Biochemist: The target is a gamma-glutamylcyclotransferase AIG2-like domain-containing protein from Pseudonocardiaceae.

Target sequence: MFVYGTLQPGQSAWGLVEPLTSGSPEPARASGTLHDTGLGYPALRPGGGVANVPGHVLRLTSPEEALPVLDEYEGDEYRRVRVTLPDGRVCWTYLWRGPVDGFAELPEGWV

Starting nanobody, numbered sequentially along the chain: EVQLVESGGGLVQAGGSLRLFCAASGFTLGDYAVAWLRQAPGKRREWVAYILTVGVTDYADSVRDRFTISRDNAKNTVSLQMNSLKPEDTAIYFCAARRTGARKFVSGNGDGAHWGQGTQVTVSS

Predicted complex (target, then binder):
Amino acid sequence: MFVYGTLQPGQSAWGLVEPLTSGSPEPARASGTLHDTGLGYPALRPGGGVANVPGHVLRLTSPEEALPVLDEYEGDEYRRVRVTLPDGRVCWTYLWRGPVDGFAELPEGWV
Amino acid sequence: EVQLVESGGGLVQAGGSLRLFCAASGFTLGDYAVAWLRQAPGKRREWVAYILTVGVTDYADSVRDRFTISRDNAKNTVSLQMNSLKPEDTAIYFCAARRTGARKFVSGNGDGAHWGQGTQVTVSS
Repeated sequence: MFVYGTLQPGQSAWGLVEPLTSGSPEPARASGTLHDTGLGYPALRPGGGVANVPGHVLRLTSPEEALPVLDEYEGDEYRRVRVTLPDGRVCWTYLWRGPVDGFAELPEGWV
Repeated sequence: EVQLVESGGGLVQAGGSLRLFCAASGFTLGDYAVAWLRQAPGKRREWVAYILTVGVTDYADSVRDRFTISRDNAKNTVSLQMNSLKPEDTAIYFCAARRTGARKFVSGNGDGAHWGQGTQVTVSS
């Protein structure tokens, strides 16, 4: 699982995702365009730069149990997809479904 | 008619405990993610806790280990056990229910949620 927003270590939803993971979060990068929704969470879209979206790779202890929980957290504004990171790892991640018109771009990631 | 009604608020001394209840009518609360949020005078509404449909819970750091959210689907209710209360816990407490997108509770977003009218909790020093 690649996470880039509120599910990251030190972010508001870390308490939800940490019990679903094993080992330490691994710093990683994805390719895409990251936007600030203005609602307290980011939106990732495909396209744009390469290795430009900082985040973490998390190891899910039991994906069959964890993915439904994370889907309920993320909601219907996001789509869960499989992506290949620039380092070759294949991960689940959440992509924004809606338009991004009026959102500010976040070239340095979500903080 | 779809309604959420909070109860159990009141005046309590610091260090004390209260239990809040959120009762639903007109829909099955067990099919919803349910959250408690609170708003102190002059402050923004802040998320306190949620319980997902599968029973997974999370808490704001300020209440972690002091508050416990629980679900009773037979009674169509969610409760918040609040222990070791502090004066800074003084607020109007709201319950809210959403089909999905529990992250919106954490941001304080009311979009697409059912809300109760709130119950006052006052913690005296």

Structural biologist: All structures and binding outcomes here are computed, not measured.

Biochemist: What does the first trial, R103Y in the nanobody's CDR3, do?

Structural biologist: R103 lies against target Y41, Y73, E74 and Y78, forming a salt bridge with E74. Predicted affinity falls sharply. Tyrosine keeps those neighbors and hydrogen-bonds to target E77, but the salt bridge disappears, as do bonds from binder T100 and A102 to target E72's backbone. Those losses probably outweigh the new bond.

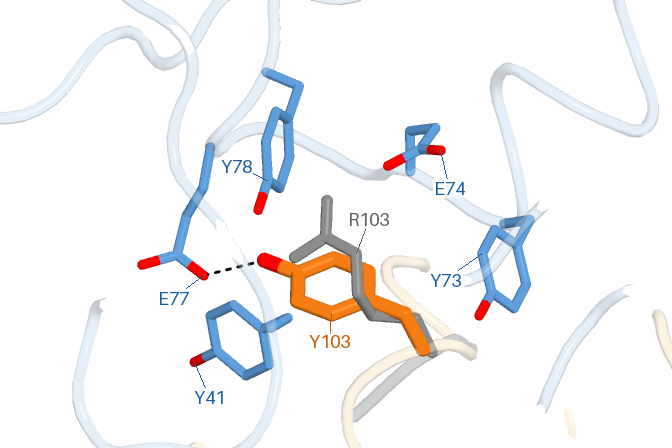
R103Y beside target Y41, Y73, E74 and E77, with the old side chain gray, the new one orange and target residues blue. Dashes in these pictures mark polar contacts in a single prediction; a bond that most other predictions lack is treated as absent in the text.

Biochemist: And L52V+T100H+A102L+R103Y, again from the start?

Structural biologist: L52, in CDR2, touches target E72; T100 and A102 hydrogen-bond to the target backbone around E72; R103 pairs with target E74. Predicted affinity rises, making this the current lead. V52 adds contact with target V69, H100 and L102 trade hydrogen bonds to E72 for packing against it, and Y103 bonds to target E77. Binder N109 also gains a bond to target Y41. Broader packing may explain the gain, though no substitution can be credited alone.

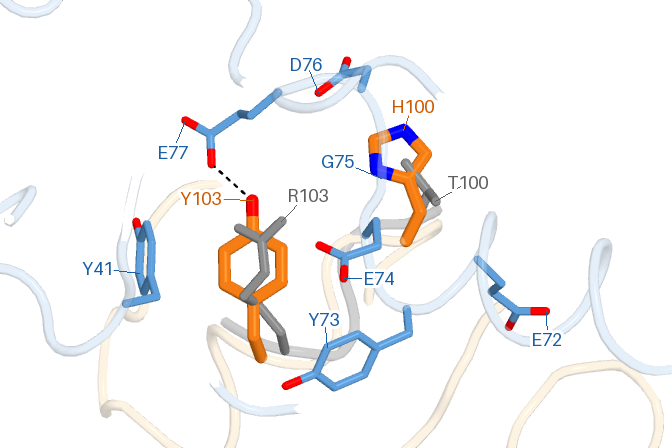
R103Y and T100H near target Y41, E72, Y73 and D76.

Biochemist: What about Y50A+V52T+G101Q+Y103M?

Structural biologist: Y50 touches target L16, V52 meets V69 and E72, G101 bonds to the target backbone, and Y103 sits among the target's tyrosines. The calculation strongly disfavors the set, giving no reliable binding arrangement. Removing two aromatic rings may contribute.

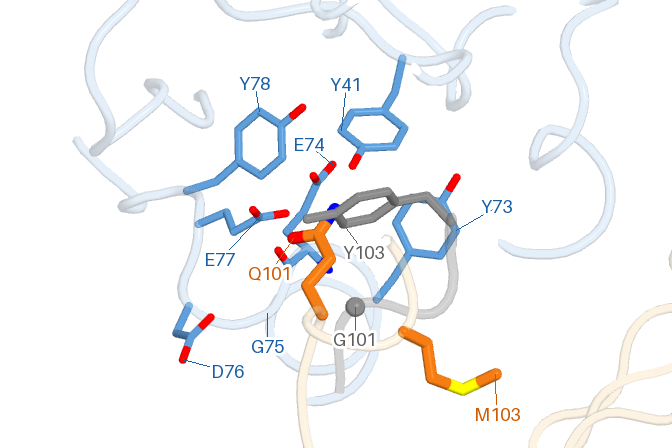
Y103M and G101Q overlaid on the earlier pose, near target Y41, Y73 and E74.

Biochemist: How does N109E fare?

Structural biologist: N109, in CDR3, hydrogen-bonds to target Y41. There is a predicted gain, and this becomes the current lead. Glutamate keeps the bond and also rests against target L39 and Y41, probably thanks to its longer reach.

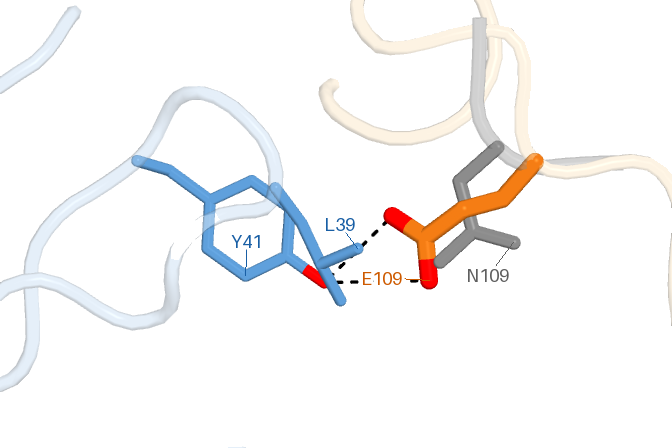
N109E beside target L39 and Y41.

Biochemist: And Y50G?

Structural biologist: Y50, in CDR2, now lies against target helix residues L16 and Y73. Predicted affinity falls steeply, and no convincing complex emerges. Glycine presumably leaves that hydrophobic patch uncovered.

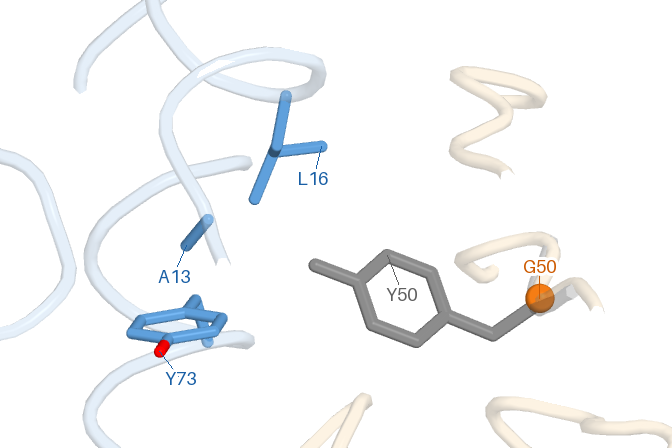
Y50G overlaid on the earlier pose, near target A13, L16 and Y73.

Biochemist: What happens with S107V?

Structural biologist: S107, in CDR3, touches target Y41. The predicted loss is large, with the nanobody's placement uncertain. A branched, nonpolar side chain may fit poorly against this target loop.

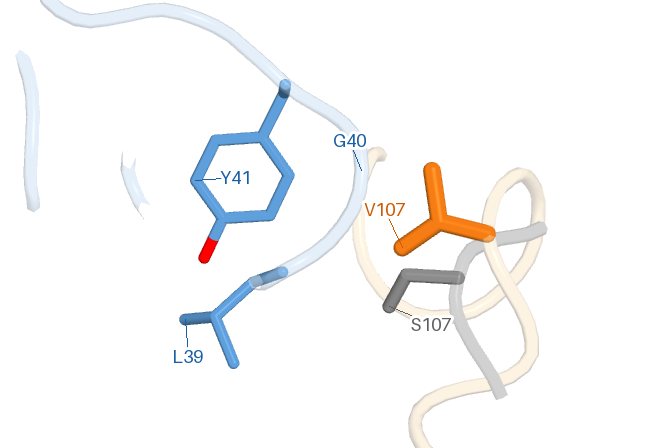
S107V beside target L39, G40 and Y41.

Biochemist: What about V52L?

Structural biologist: V52 contacts target V69 and E72. Predicted affinity is essentially unchanged, so the current lead keeps valine. Leucine reaches both residues too, although binder Y50 loses contact with target L16. Either aliphatic side chain seems adequate against this helix.

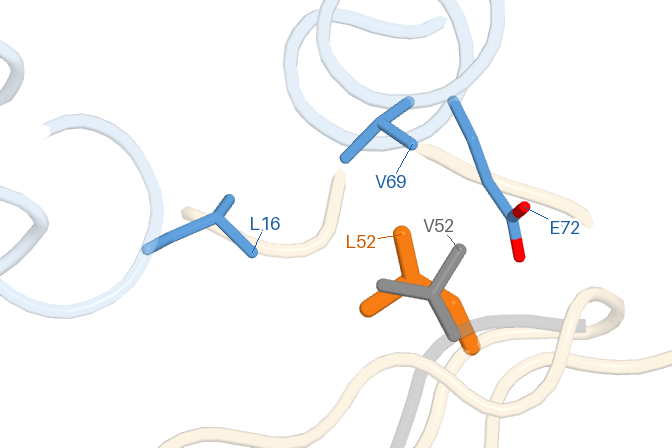
V52L near target L16, V69 and E72.

Biochemist: And T57H?

Structural biologist: T57, in CDR2, only grazes target G15. The substitution is strongly disfavored by the calculation. Histidine makes no consistent target contact, while binder H100 gains a hydrogen bond to target D76. The contacts don't explain this result.

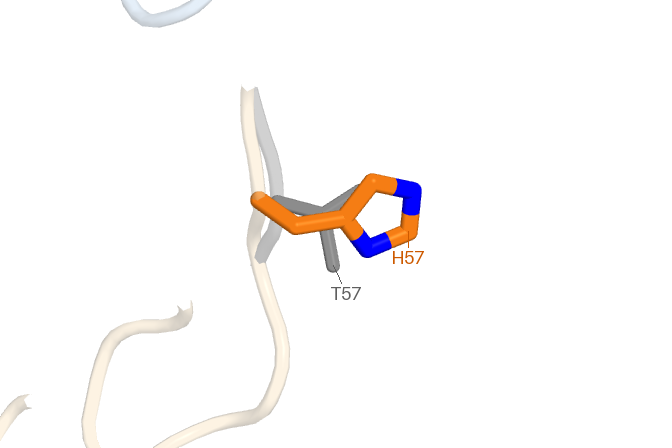
T57H, with no target residue close enough to draw.

Biochemist: How about T57R+L102I+K104G+E109M?

Structural biologist: T57 skims target G15, L102 covers target E72 and Y73, K104 forms a salt bridge with target E77, and E109 meets target L39 and Y41. Predicted affinity falls a long way, leaving no trustworthy arrangement. Losing the lysine's charge pair is one possible cause.

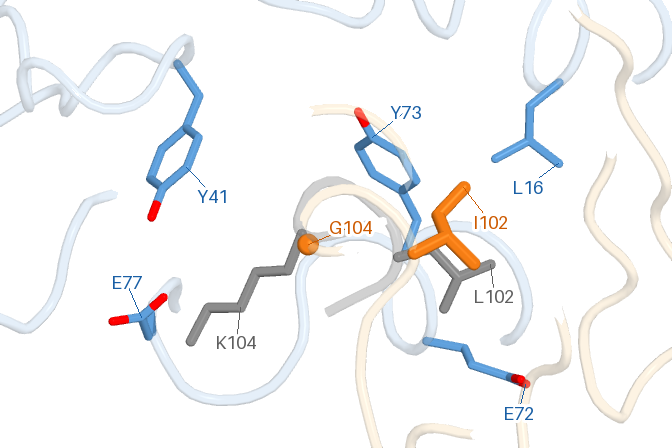
L102I and K104G overlaid on the earlier pose, near target E72, Y73 and E77.

Biochemist: What does Y50N do?

Structural biologist: It replaces the ring spanning target L16 and Y73, and is expected to reduce affinity greatly. As with glycine, the complex is poorly defined, suggesting that a small polar group cannot replace the aromatic surface.

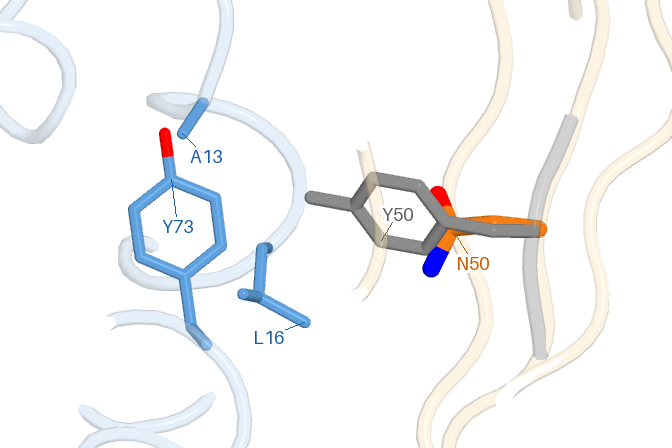
Y50N overlaid on the earlier pose, near target A13, L16 and Y73.

Biochemist: And G101Y+L102K+Y103I+S107Y?

Structural biologist: G101 and L102 make backbone bonds to target E72 and Y73, while Y103 and S107 both touch target Y41. A large predicted loss follows, without a dependable binding mode. Added bulk at binder positions 101 and 107 might crowd CDR3.

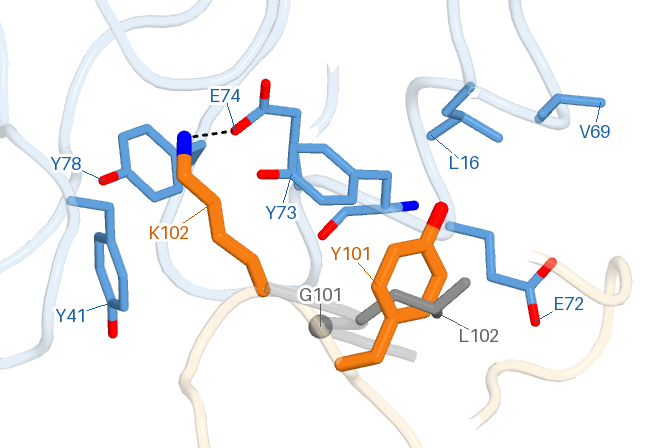
L102K and G101Y near target L16, E72 and Y73.

Biochemist: What about A33N+D58A+H100K+Y103W?

Structural biologist: A33, in CDR1, brushes target E72. D58 touches target G15 and L16, bonding to the latter's backbone; H100 covers target E72, G75 and D76; Y103 meets the target's tyrosines. The calculation heavily disfavors this set and cannot place it reliably. Removing the aspartate's hydrogen bond could contribute.

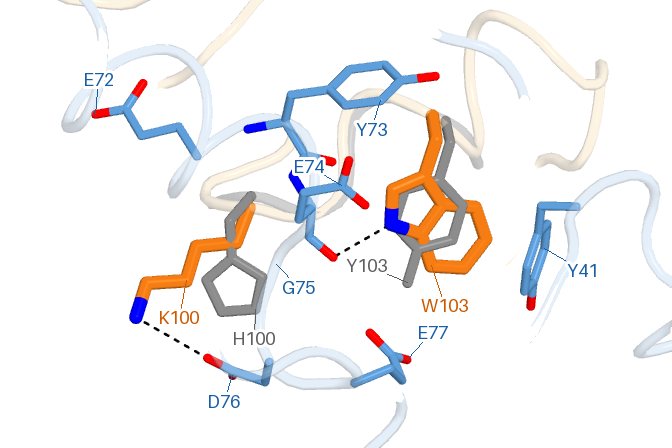
Y103W and H100K near target Y41, E72, Y73 and D76.

Biochemist: And L102A+Y103G+K104E+E109N?

Structural biologist: The original residues span the site from target E72 and E77 to L39 and Y41. Predicted affinity falls sharply, with no clear complex. Plausibly, the smaller side chains sacrifice packing while E104 repels target E77.

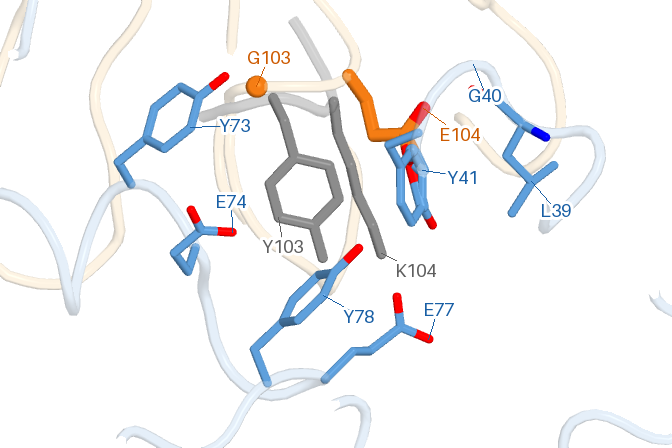
Y103G and K104E near target Y41, Y73 and E77.

Biochemist: How does Y50E+T53V+G101P+E109K fare?

Structural biologist: Y50 covers target L16 and Y73, T53 and G101 hydrogen-bond to target E72, and E109 bonds to target Y41. The predicted loss is severe and the geometry unresolved. Valine lacks threonine's hydroxyl and proline lacks a backbone NH, so bonding to E72 may suffer, among other effects.

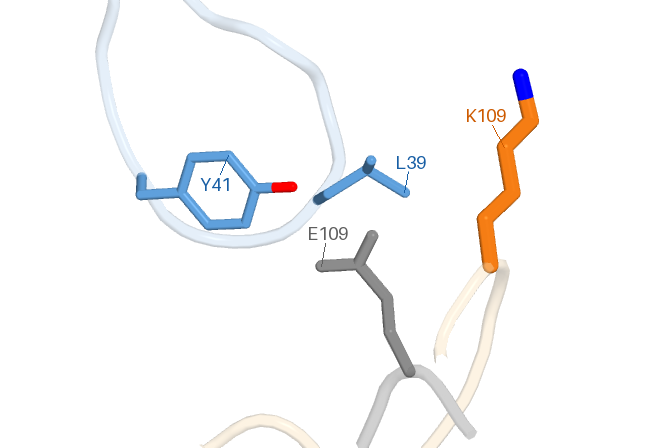
E109K overlaid on the earlier pose, beside target L39 and Y41.

Biochemist: What about L102A alone?

Structural biologist: L102 rests on target E72 and Y73, bonding to the latter's backbone. Alanine is expected to reduce affinity substantially, and yields no reliable placement. Leucine's bulk therefore seems important in the current lead.

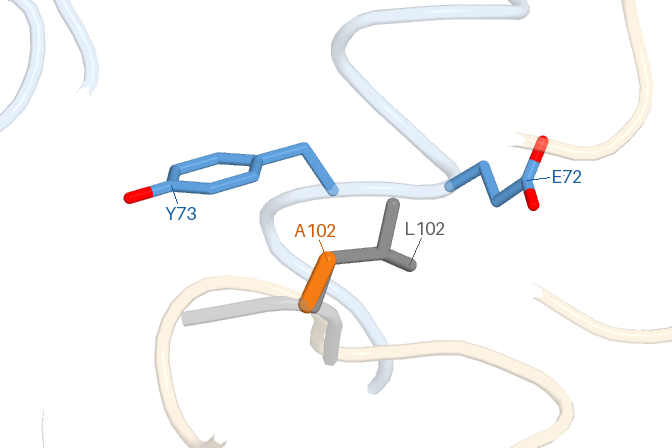
L102A beside target E72 and Y73.

Biochemist: And Y103K?

Structural biologist: Y103 contacts target Y41, Y73, E74 and Y78 and bonds to E77. Predicted affinity falls steeply. Lysine gains a salt bridge to target E74 and hydrogen bonds to Y78 and Y73's backbone, and binder L102 and S107 gain bonds too. However, the E77 bond goes, V52 leaves target V69, H100 leaves target E72, and E109 loses its bond to target Y41. Charge pairing may come at the expense of the surrounding fit.

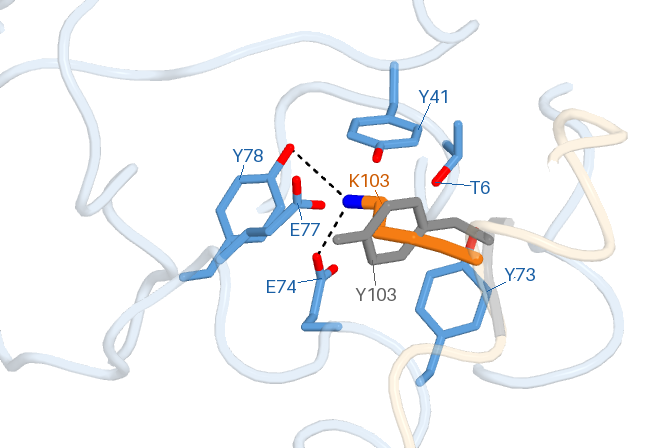
Y103K among target Y41, Y73, E74, E77 and Y78.

Biochemist: What happens with H100T+L102A+Y103R+S107A?

Structural biologist: H100 and L102 share target E72, while Y103 and S107 share target Y41. The combination is strongly disfavored by the calculation. Arginine forms salt bridges with target E74 and E77, but T100 touches only target G75, A102 packs only against target Y73, and binder V52 loses target V69. Again, salt bridges apparently cannot offset the lost packing.

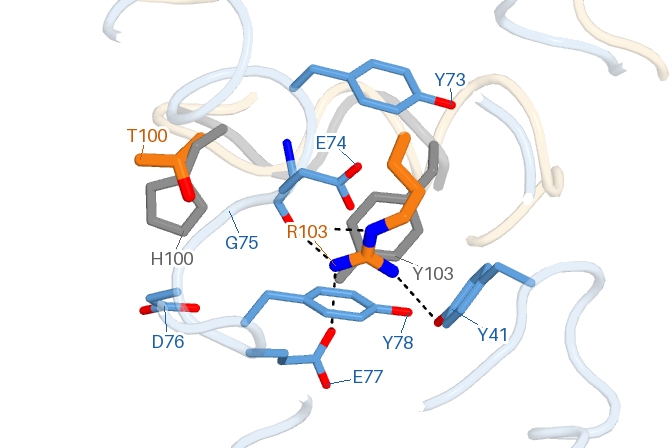
Y103R and H100T near target Y41, E74, G75 and E77.

Biochemist: Which design comes out best?

Structural biologist: The one carrying L52V+T100H+A102L+R103Y+N109E, with a confidently modelled interface and a large predicted gain over the start.

Final sequence: EVQLVESGGGLVQAGGSLRLFCAASGFTLGDYAVAWLRQAPGKRREWVAYIVTVGVTDYADSVRDRFTISRDNAKNTVSLQMNSLKPEDTAIYFCAARRHGLYKFVSGEGDGAHWGQGTQVTVSS

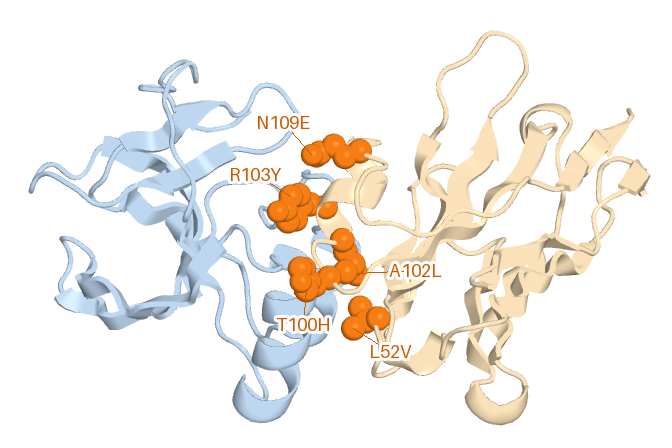
The final complex, with the target pale blue, the binder pale orange and side chains differing from the start as orange spheres.

Biochemist: So what does this target want from a binder?

Structural biologist: The predictions favor close packing around its tyrosines and acidic stretch. Single substitutions support aromatic Y50 against target L16 and Y73, hydrophobic L102 against target E72 and Y73, and small S107 and long, hydrogen-bonding E109 beside target Y41. Binder position 52 accepts valine or leucine. Position 103 seems to depend on its neighbors: arginine beats tyrosine in the starting design, yet tyrosine beats lysine in the final one.

The modelled interface also uses T53 and G101 bonding to target E72, D58 bonding to target L16, H100 covering target G75 and D76, and K104 pairing with target E77, though none is tested alone. The calculations argue against shrinking binder residues 50 or 102, placing valine at 107 or histidine at 57, and giving up packing for positive charge merely because the site is acidic.